# Changing a minibinder against a DUF1365 protein

The target is a DUF1365 domain-containing protein from Alphaproteobacteria.

Target sequence: MRDVNLTPAVIEGDAAALYVGEIMHARLKPVGHRFSYRVMSLLIDLDRLEVADRQSRLFGVNRAALYSFHEADHGDRDGSSLRLYAQRKAGEHGIDLTGGRVLMLCYPRLLGYAFNPLSVYFCYRANGEPALLIYEVRNTFGGLHAYVLPVKRGEISPAGIRQIQDKRFYVSPFIEMAMRYHFRVMPPKDCVKLRILATDSEGPLLSAAFMGYRRLLTSKELLRSFFSLPLVTLKVIAAIHWEALRLCLKGVRLAPKPDKTADGSLASGQRSDYTSNMMSAHRRR

Starting binder: MSEERRELYYEMIYDNIEVVFEFMGLEEEAEAFLKGLEAAADSEEGSREFYEFLKHFLLREGKLSGMEEEAERYVESLEFLFQDMIATFRQ

Predicted structure:
């Protein structure tokens, strides 16, 4: 019998796993704009990064690869240990994660480019109980903001973990709102579900959902996912590379500095559904 | 995958119902409606019937509580999501 009933199955096996599925976004006020696409997320055990780094030649931790995970993309953005970052954030709330596991759900870098509007840390106590969730949100200027939410007993149900966060923030360059985020999270097992419903004082504004099914992190699965990317996603990545090249060529002739981000937009410019990382003061653009 | 997309819409509808009932002061009724959604969402006809029942209920409660404009807005949002979920049954 298992020693930890609440530990996701991936912890007992590989140090990292893929969750392949679909993300859906819908604007609810006014109703109208909706989109969906297939995605591949990474769940990685921050206590076993060295093991994760060896699971496939196409995957790297803190190094270049077709798909890669970089601690520098998260937390304090300085490459320091995310395990220690989570430990510190938990300690600020009186929670000790010693002996517990910290798993992170995020998009890996693809071809060196990061697009991570939301990443989630699943932090467990030594006894396997959920201790806190950290919702790492990238804003429109490229900065990261972390919502550190201890898990309370009343927030756990068969439908998952339900948490509420009130905030004023920019969802895009055009939206500054006093909003309530309703997080609904099924921790990762064979499936992971992450749902966000944003409301204001008048009701629902937008709804987003991700559901992914666990796959082994192998070179075969990484290639399958790479060649299954929607053409729109590939066009966005290609356009970002092309724009960067154009600015670089202008820079050589005119010495300009590009200020553009690869991270901040859909190919269509739709941004109502993401915490955008379009532009950042910390980016070289 | 139509089944994966249907599950996504189901989860979005679930969360929206829960919040809409909270805004309208109907927390006590929410559990029954969410169980009803779970039971109905396995079929196109069940989903349509449940939505029509939900719509009628919310509009009526809106009139009784002085929230008619809000209820109409909430029903519009839910209709938007339900139509998408129902469409997934057509494969």
């Amino acid at each position: 019998m298992r020693d930890v009933n609440l530990t996701p199955a991936v912890i007992e096996g590989d140090a990292a796993a893929l969750y392949v599925g679909e993300i859906m976004h819908a604007r609810l006020k006014p109703v109208g704009h909706r989109f969906s696409y297939r995605v591949m997320s990474l769940l990685i055990d921050l206590d076993r990064l060295e093991v994760a780094d060896r699971q496939s030649r196409l995957f790297g931790v803190n190094r270049a690869a077709l798909y890669s995970f970089h601690e520098a993309d998260h937390g304090d953005r300085d490459g320091s240990s995310l395990r220690l970052y989570a430990q510190r954030k938990a300690g600020e709330h009186g929670i000790d994660l010693t002996g517990g596991r910290v798993l992170m759900l995020c998009y890996p870098r693809l071809l060196g480019y990061a697009f991570n509007p939301l990443s989630v840390y699943f932090c467990y106590r030594a006894n396997g109980e959920p201790a806190l969730l950290i919702y790492e949100v990238r804003n429109t200027f490229g900065g990261l903001h972390a919502y550190v939410l201890p898990v309370k007993r009343g927030e756990i149900s068969p439908a998952g973990i339900r948490q509420i966060q009130d905030k004023r923030f920019y969802v895009s360059p055009f939206i500054e709102m006093a909003m309530r985020y309703h997080f609904r999270v099924m921790p990762p097992k064979d499936c992971v579900k992450l749902r966000i419903l944003a409301t204001d004082s008048e009701g629902p504004l937008l709804s987003a959902a991700f559901m992914g099914y666990r796959r082994l992190l192998t070179s075969k699965e990484l290639l399958r996912s790479f060649f299954s990317l929607p053409l729109v996603t590939l066009k966005v990545i290609a356009a970002i590379h092309w724009e960067a090249l154009r600015l670089c060529l202008k820079g050589v002739r005119l010495a300009p500095k590009p200020d553009k981000t690869a991270d901040g937009s859909l190919a269509s410019g739709q941004r109502s559904d993401y915490t955008s990382n379009m532009m950042s003061a910390h980016r070289r653009r | 995958m139509s089944e994966e997309r249907r599950e996504l819409y189901y989860e979005m509808i679930y969360d929206n119902i829960e919040v809409v009932f909270e805004f309208m002061g109907l927390e006590e009724e929410a559990e029954a409606f969410l169980k009803g959604l779970e039971a109905a969402a396995d079929s196109e006809e069940g989903s349509r019937e449940f939505y029509e029942f939900l719509k009628h209920f919310l509009l009526r409660e809106g009139k009784l509580s002085g929230m008619e404009e809000e209820a109409e807005r909430y029903v519009e949002s839910l209709e938007f999501l339900f139509q998408d979920m129902i469409a997934t049954f057509r494969q």

All structures and outcomes here were computed, not measured in experiments.

## Trial 1: R5K

R5, in the binder's first helix, formed a salt bridge with E22 on a target strand. With lysine in its place, the modelled interaction was about as strong as before, and the starting design remained the incumbent. K5 lay against E22 without the bridge, suggesting that this ion pair contributed little.

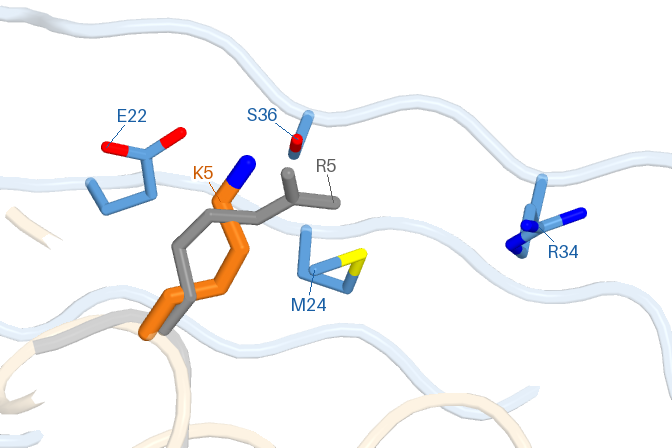
R5K beside target E22, M24 and S36, with the old side chain in gray, the new one in orange and target residues in blue. These views use one predicted model apiece and draw its polar contacts as dashes; the text follows the consensus of the predictions, so the two can differ.

## Trial 2: F23Y

Binder F23, farther along helix 1, rested against target T199 and the loop residues S201, E202 and G203. Tyrosine weakened the modelled interaction. Y23 hydrogen-bonded to T199 and still touched G203, but left S201 and E202. In helix 4, binder Y74 and S77 lost hydrogen bonds to the target backbone, and E76 left target V31. The enlarged, more polar ring may have fitted poorly beside the loop.

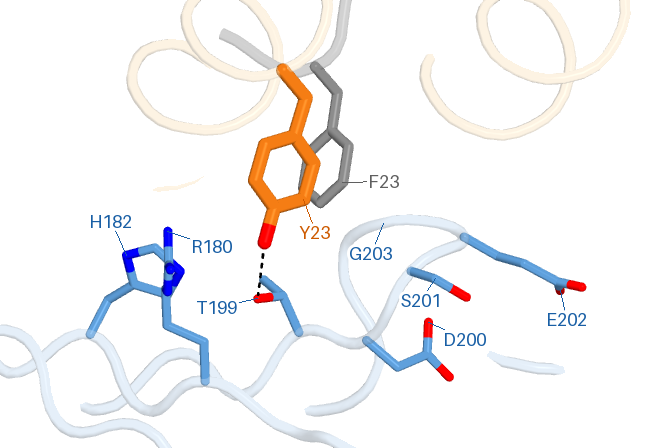
F23Y with target H182, T199 and the S201–G203 stretch.

## Trial 3: F80M

In binder helix 4, the ring of F80 lay across target V31, G32 and R34. The modelled interaction became weaker with methionine. M80 kept G32 and R34 but lost V31, as did binder E76, while binder V19 drew away from target H182. A flat ring probably covered this surface better than a slender, flexible chain.

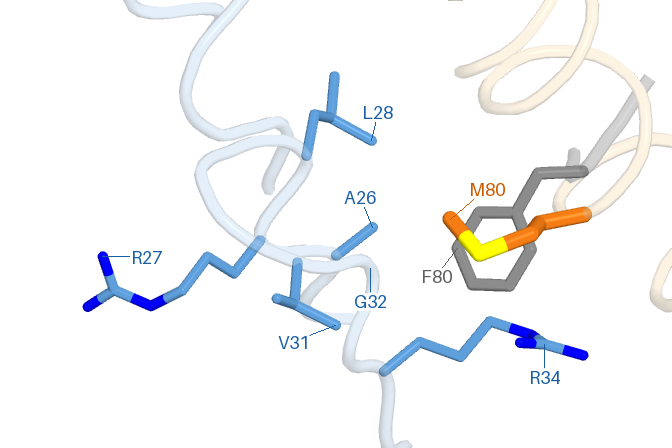
F80M near target V31, G32 and R34.

## Trial 4: F80R

Arginine next replaced the same binder phenylalanine, which touched target V31, G32 and R34. The modelled interaction was far weaker, and the binder could not be placed reliably. There were thus no trustworthy contacts to inspect, but swapping a hydrophobic ring for a positive charge beside R34 was plausibly costly.

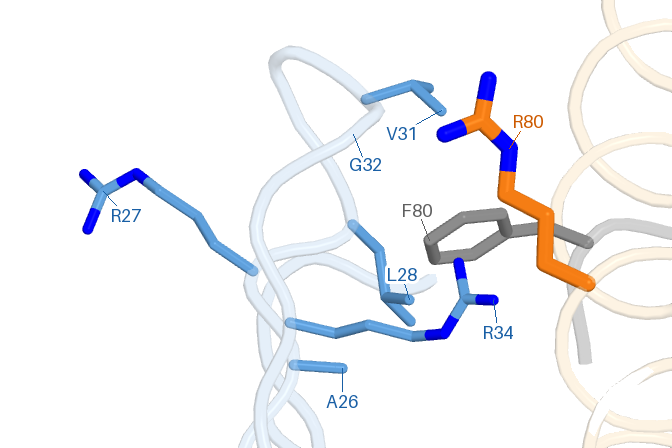
F80R with target L28, V31, G32 and R34.

## Trial 5: D84K

Binder D84, one turn along helix 4, sat against target R34 and formed a salt bridge with it. Lysine left the modelled interaction much weaker. The prediction yielded no dependable arrangement of the complex. Repulsion between K84 and R34 was a likely cause, since the change put like charges where opposite ones had been.

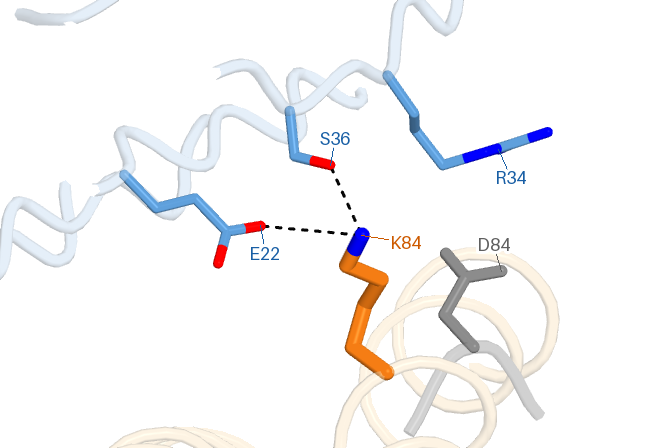
D84K beside target E22, R34 and S36.

## Trial 6: F23M

Methionine was tried at binder position 23, where phenylalanine contacted target T199 and S201 through G203. The modelled interaction grew stronger, and this design became the incumbent. M23 touched only G203, while binder F80 gained target H33. Binder Y74, E76 and S77 lost the same contacts as with F23Y, so those losses could not explain the opposite outcomes. Perhaps a flexible chain settled beside the loop more easily than either ring.

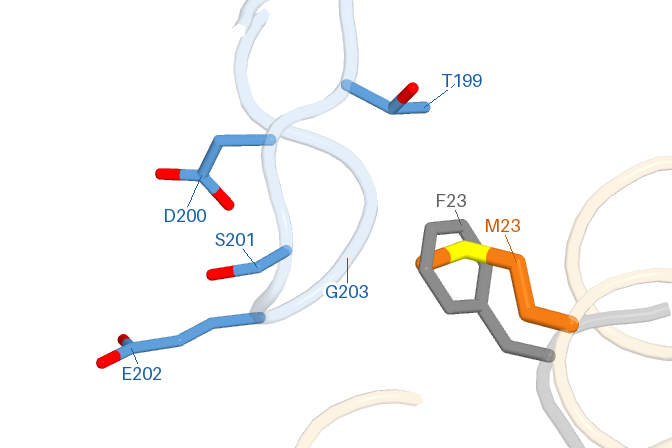
F23M alongside target T199 through G203.

## Trial 7: N16V

On the F23M incumbent, binder N16 in helix 1 pressed against L197, a hydrophobic residue on a target strand. Valine strengthened the modelled interaction, making F23M/N16V the incumbent. V16 kept the L197 contact, binder M12 gained target A208, and binder Y74 left target G203. The likely benefit was chemical matching: an amide gives up bonds to water when buried against leucine, whereas valine has no such cost.

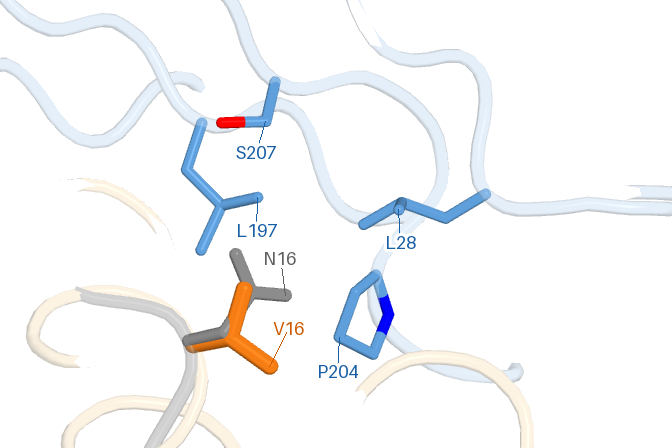
N16V with target L28, L197, P204 and S207.

## Trial 8: R5K

R5K was tried again, now on F23M/N16V, where binder R5 had a hydrogen bond to target S36 as well as its salt bridge with E22. The strength of the modelled interaction hardly moved, and arginine stayed. K5 made neither polar bond, instead lying against target E22 and M24. Either long, basic side chain appeared adequate here.

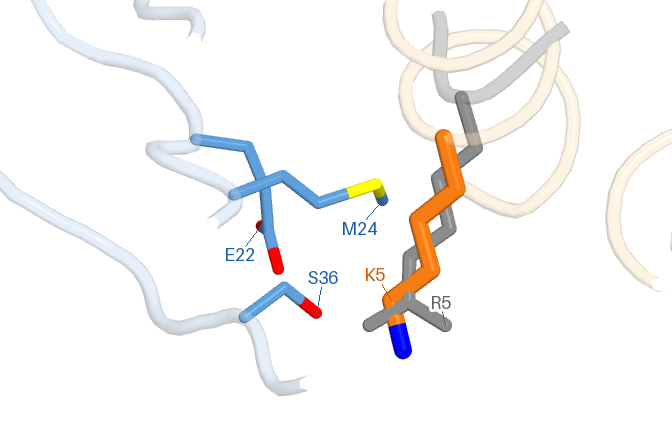
R5K among target E22, M24 and S36.

## Trial 9: D84N

Binder D84, still salt-bridged to target R34, was changed to its neutral counterpart, asparagine. A stronger modelled interaction resulted, and F23M/N16V/D84N became the incumbent. N84 hydrogen-bonded to R34, while binder Y9 lost a contact with that arginine. The contacts did not clearly explain the gain, though an amide may be cheaper to strip of water than a carboxylate. In hindsight, D84K had probably suffered more from its positive charge or length than from losing the salt bridge.

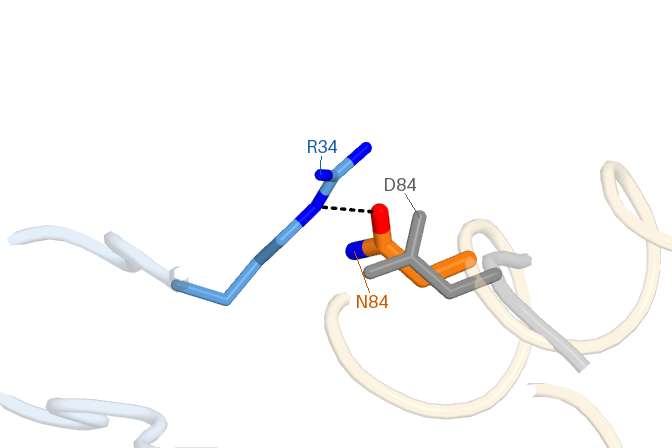
D84N next to target R34.

## Trial 10: L81F

L81 in binder helix 4 touched the target's loop residue L28. Phenylalanine made the modelled interaction weaker. F81 kept L28 and reached target A26 and S207, but binder M12 lost target H25 and A26, and binder M1 lost target R38. The ring may have intruded on space that M12 already filled well.

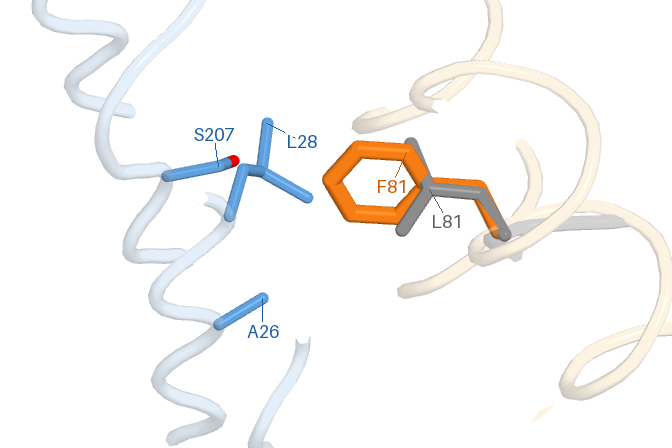
L81F with target A26, L28 and S207.

## Trial 11: S77E

Binder S77, also in helix 4, was another neighbour of target L28. The modelled interaction weakened when it became glutamate. E77 touched target L28 and P204 but formed no salt bridge with nearby K29. An unpaired charge between nonpolar side chains probably cost more than the added contact returned.

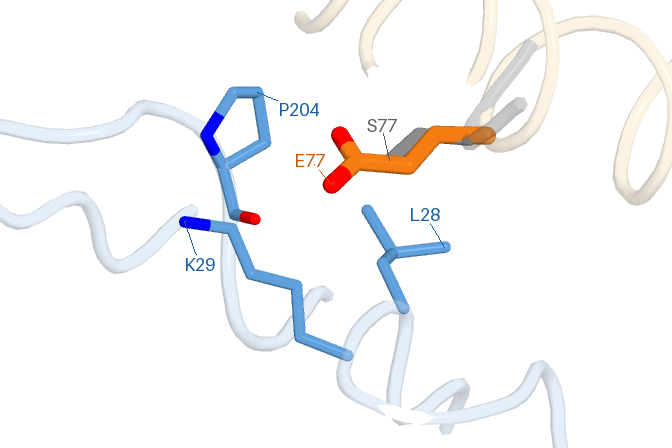
S77E near target L28, K29 and P204.

## Trial 12: E18D

Binder E18 in helix 1 leaned against target R162 and formed salt bridges with both R162 and R184. Shortening it to aspartate made no appreciable difference to the modelled interaction, so the incumbent stood. D18 lost the close packing with R162 but preserved the bridges, suggesting some latitude in side-chain length.

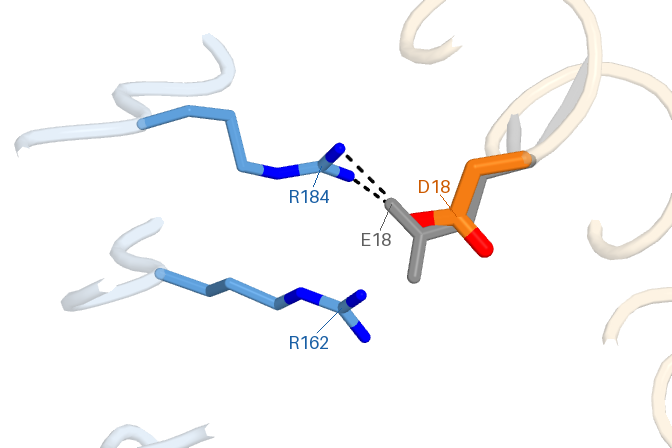
E18D facing target R162 and R184.

## Trial 13: E18Q

Glutamine then removed the charge with which binder E18 paired with target R162 and R184. The modelled interaction remained much the same, and glutamate was retained. Q18 touched R162 and hydrogen-bonded to R184, and binder Y14 also came against R184. These contacts may have compensated, or the salt bridges may have been worth little to begin with.

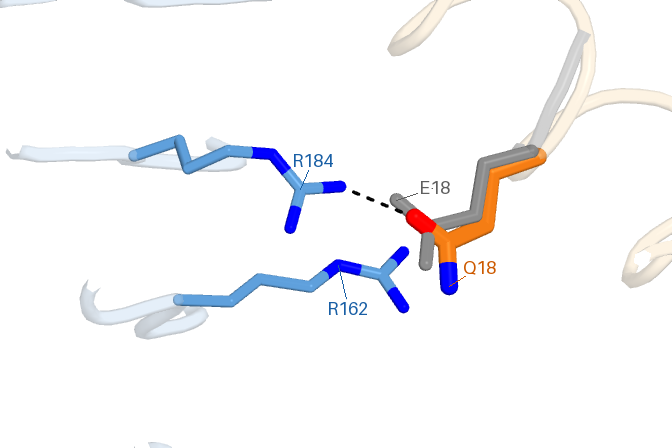
E18Q facing target R162 and R184.

## Trial 14: R73H

R73 in binder helix 4 touched target E202 and hydrogen-bonded to its backbone, but lay near the positive charge of target K29. Histidine left the modelled interaction essentially unchanged and was not carried forward. H73 contacted target K29, G203 and P204, hydrogen-bonding to the P204 backbone. Binder Y74 regained G203, while binder M1 and F80 lost target R38 and L28, respectively. Relief of the repulsion may have been offset by the lost contacts.

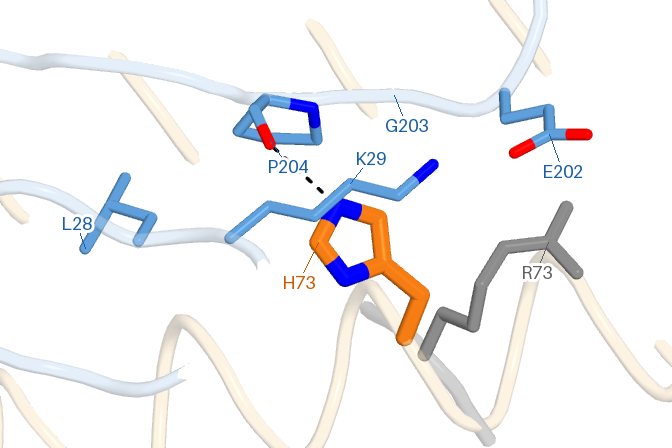
R73H with target K29, E202, G203 and P204.

## Trial 15: L8V

Binder L8 in helix 1 nestled among the target's strand residues E22, M24, A209, F210 and M211. With valine, the modelled interaction lost strength. V8 reached only M24, and although binder R73 no longer sat close to target K29, that did not compensate. Valine was probably too short to fill the space.

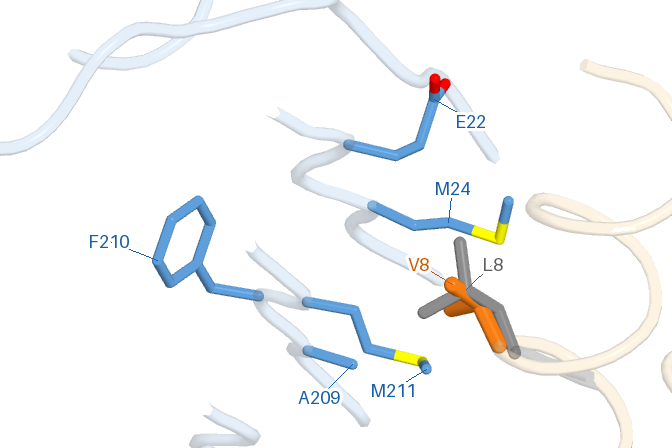
L8V amid target E22, M24, A209, F210 and M211.

## The resulting design

The best design was F23M/N16V/D84N. Its modelled interaction was far stronger than that of the starting binder, and its interface was predicted with confidence.

Final binder: MSEERRELYYEMIYDVIEVVFEMMGLEEEAEAFLKGLEAAADSEEGSREFYEFLKHFLLREGKLSGMEEEAERYVESLEFLFQNMIATFRQ

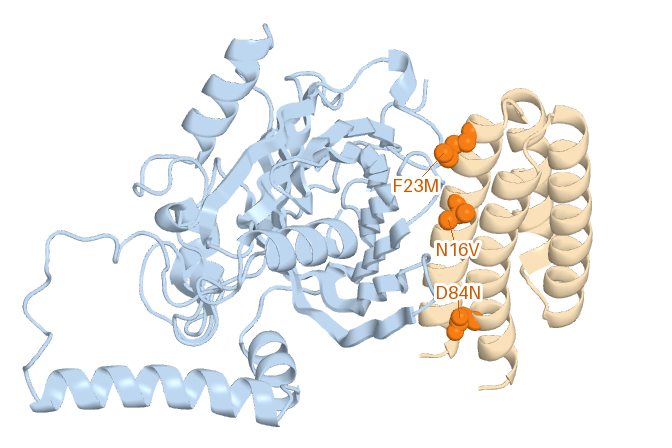
The whole final complex, with the target in pale blue, the binder in pale orange and the side chains that differ from the start as orange spheres.

## What the predictions favor against this target

The predictions favor nonpolar side chains along binder helix 1: leucine at 8 to reach target A209–M211, valine at 16 against L197, and methionine rather than an aromatic ring at 23 beside G203. In helix 4, they favor phenylalanine at 80 over target G32–R34, leucine at 81 and serine at 77 against L28, and a neutral amide at 84 facing R34.

Binder positions 5, 18 and 73 tolerated the polar alternatives tried. Binder M12 covered target M24–A26 and S207–A209, and binder E4, E7, E11 and D15 paired with the target's basic R38, K193, R195 and R184, but none of these binder residues was tested.

Above all, the predictions argue against positive charge at binder positions 80 and 84, beside target R34. They also disfavor shortening L8, giving up the ring at 80, adding one at 81, and placing an acid at 77.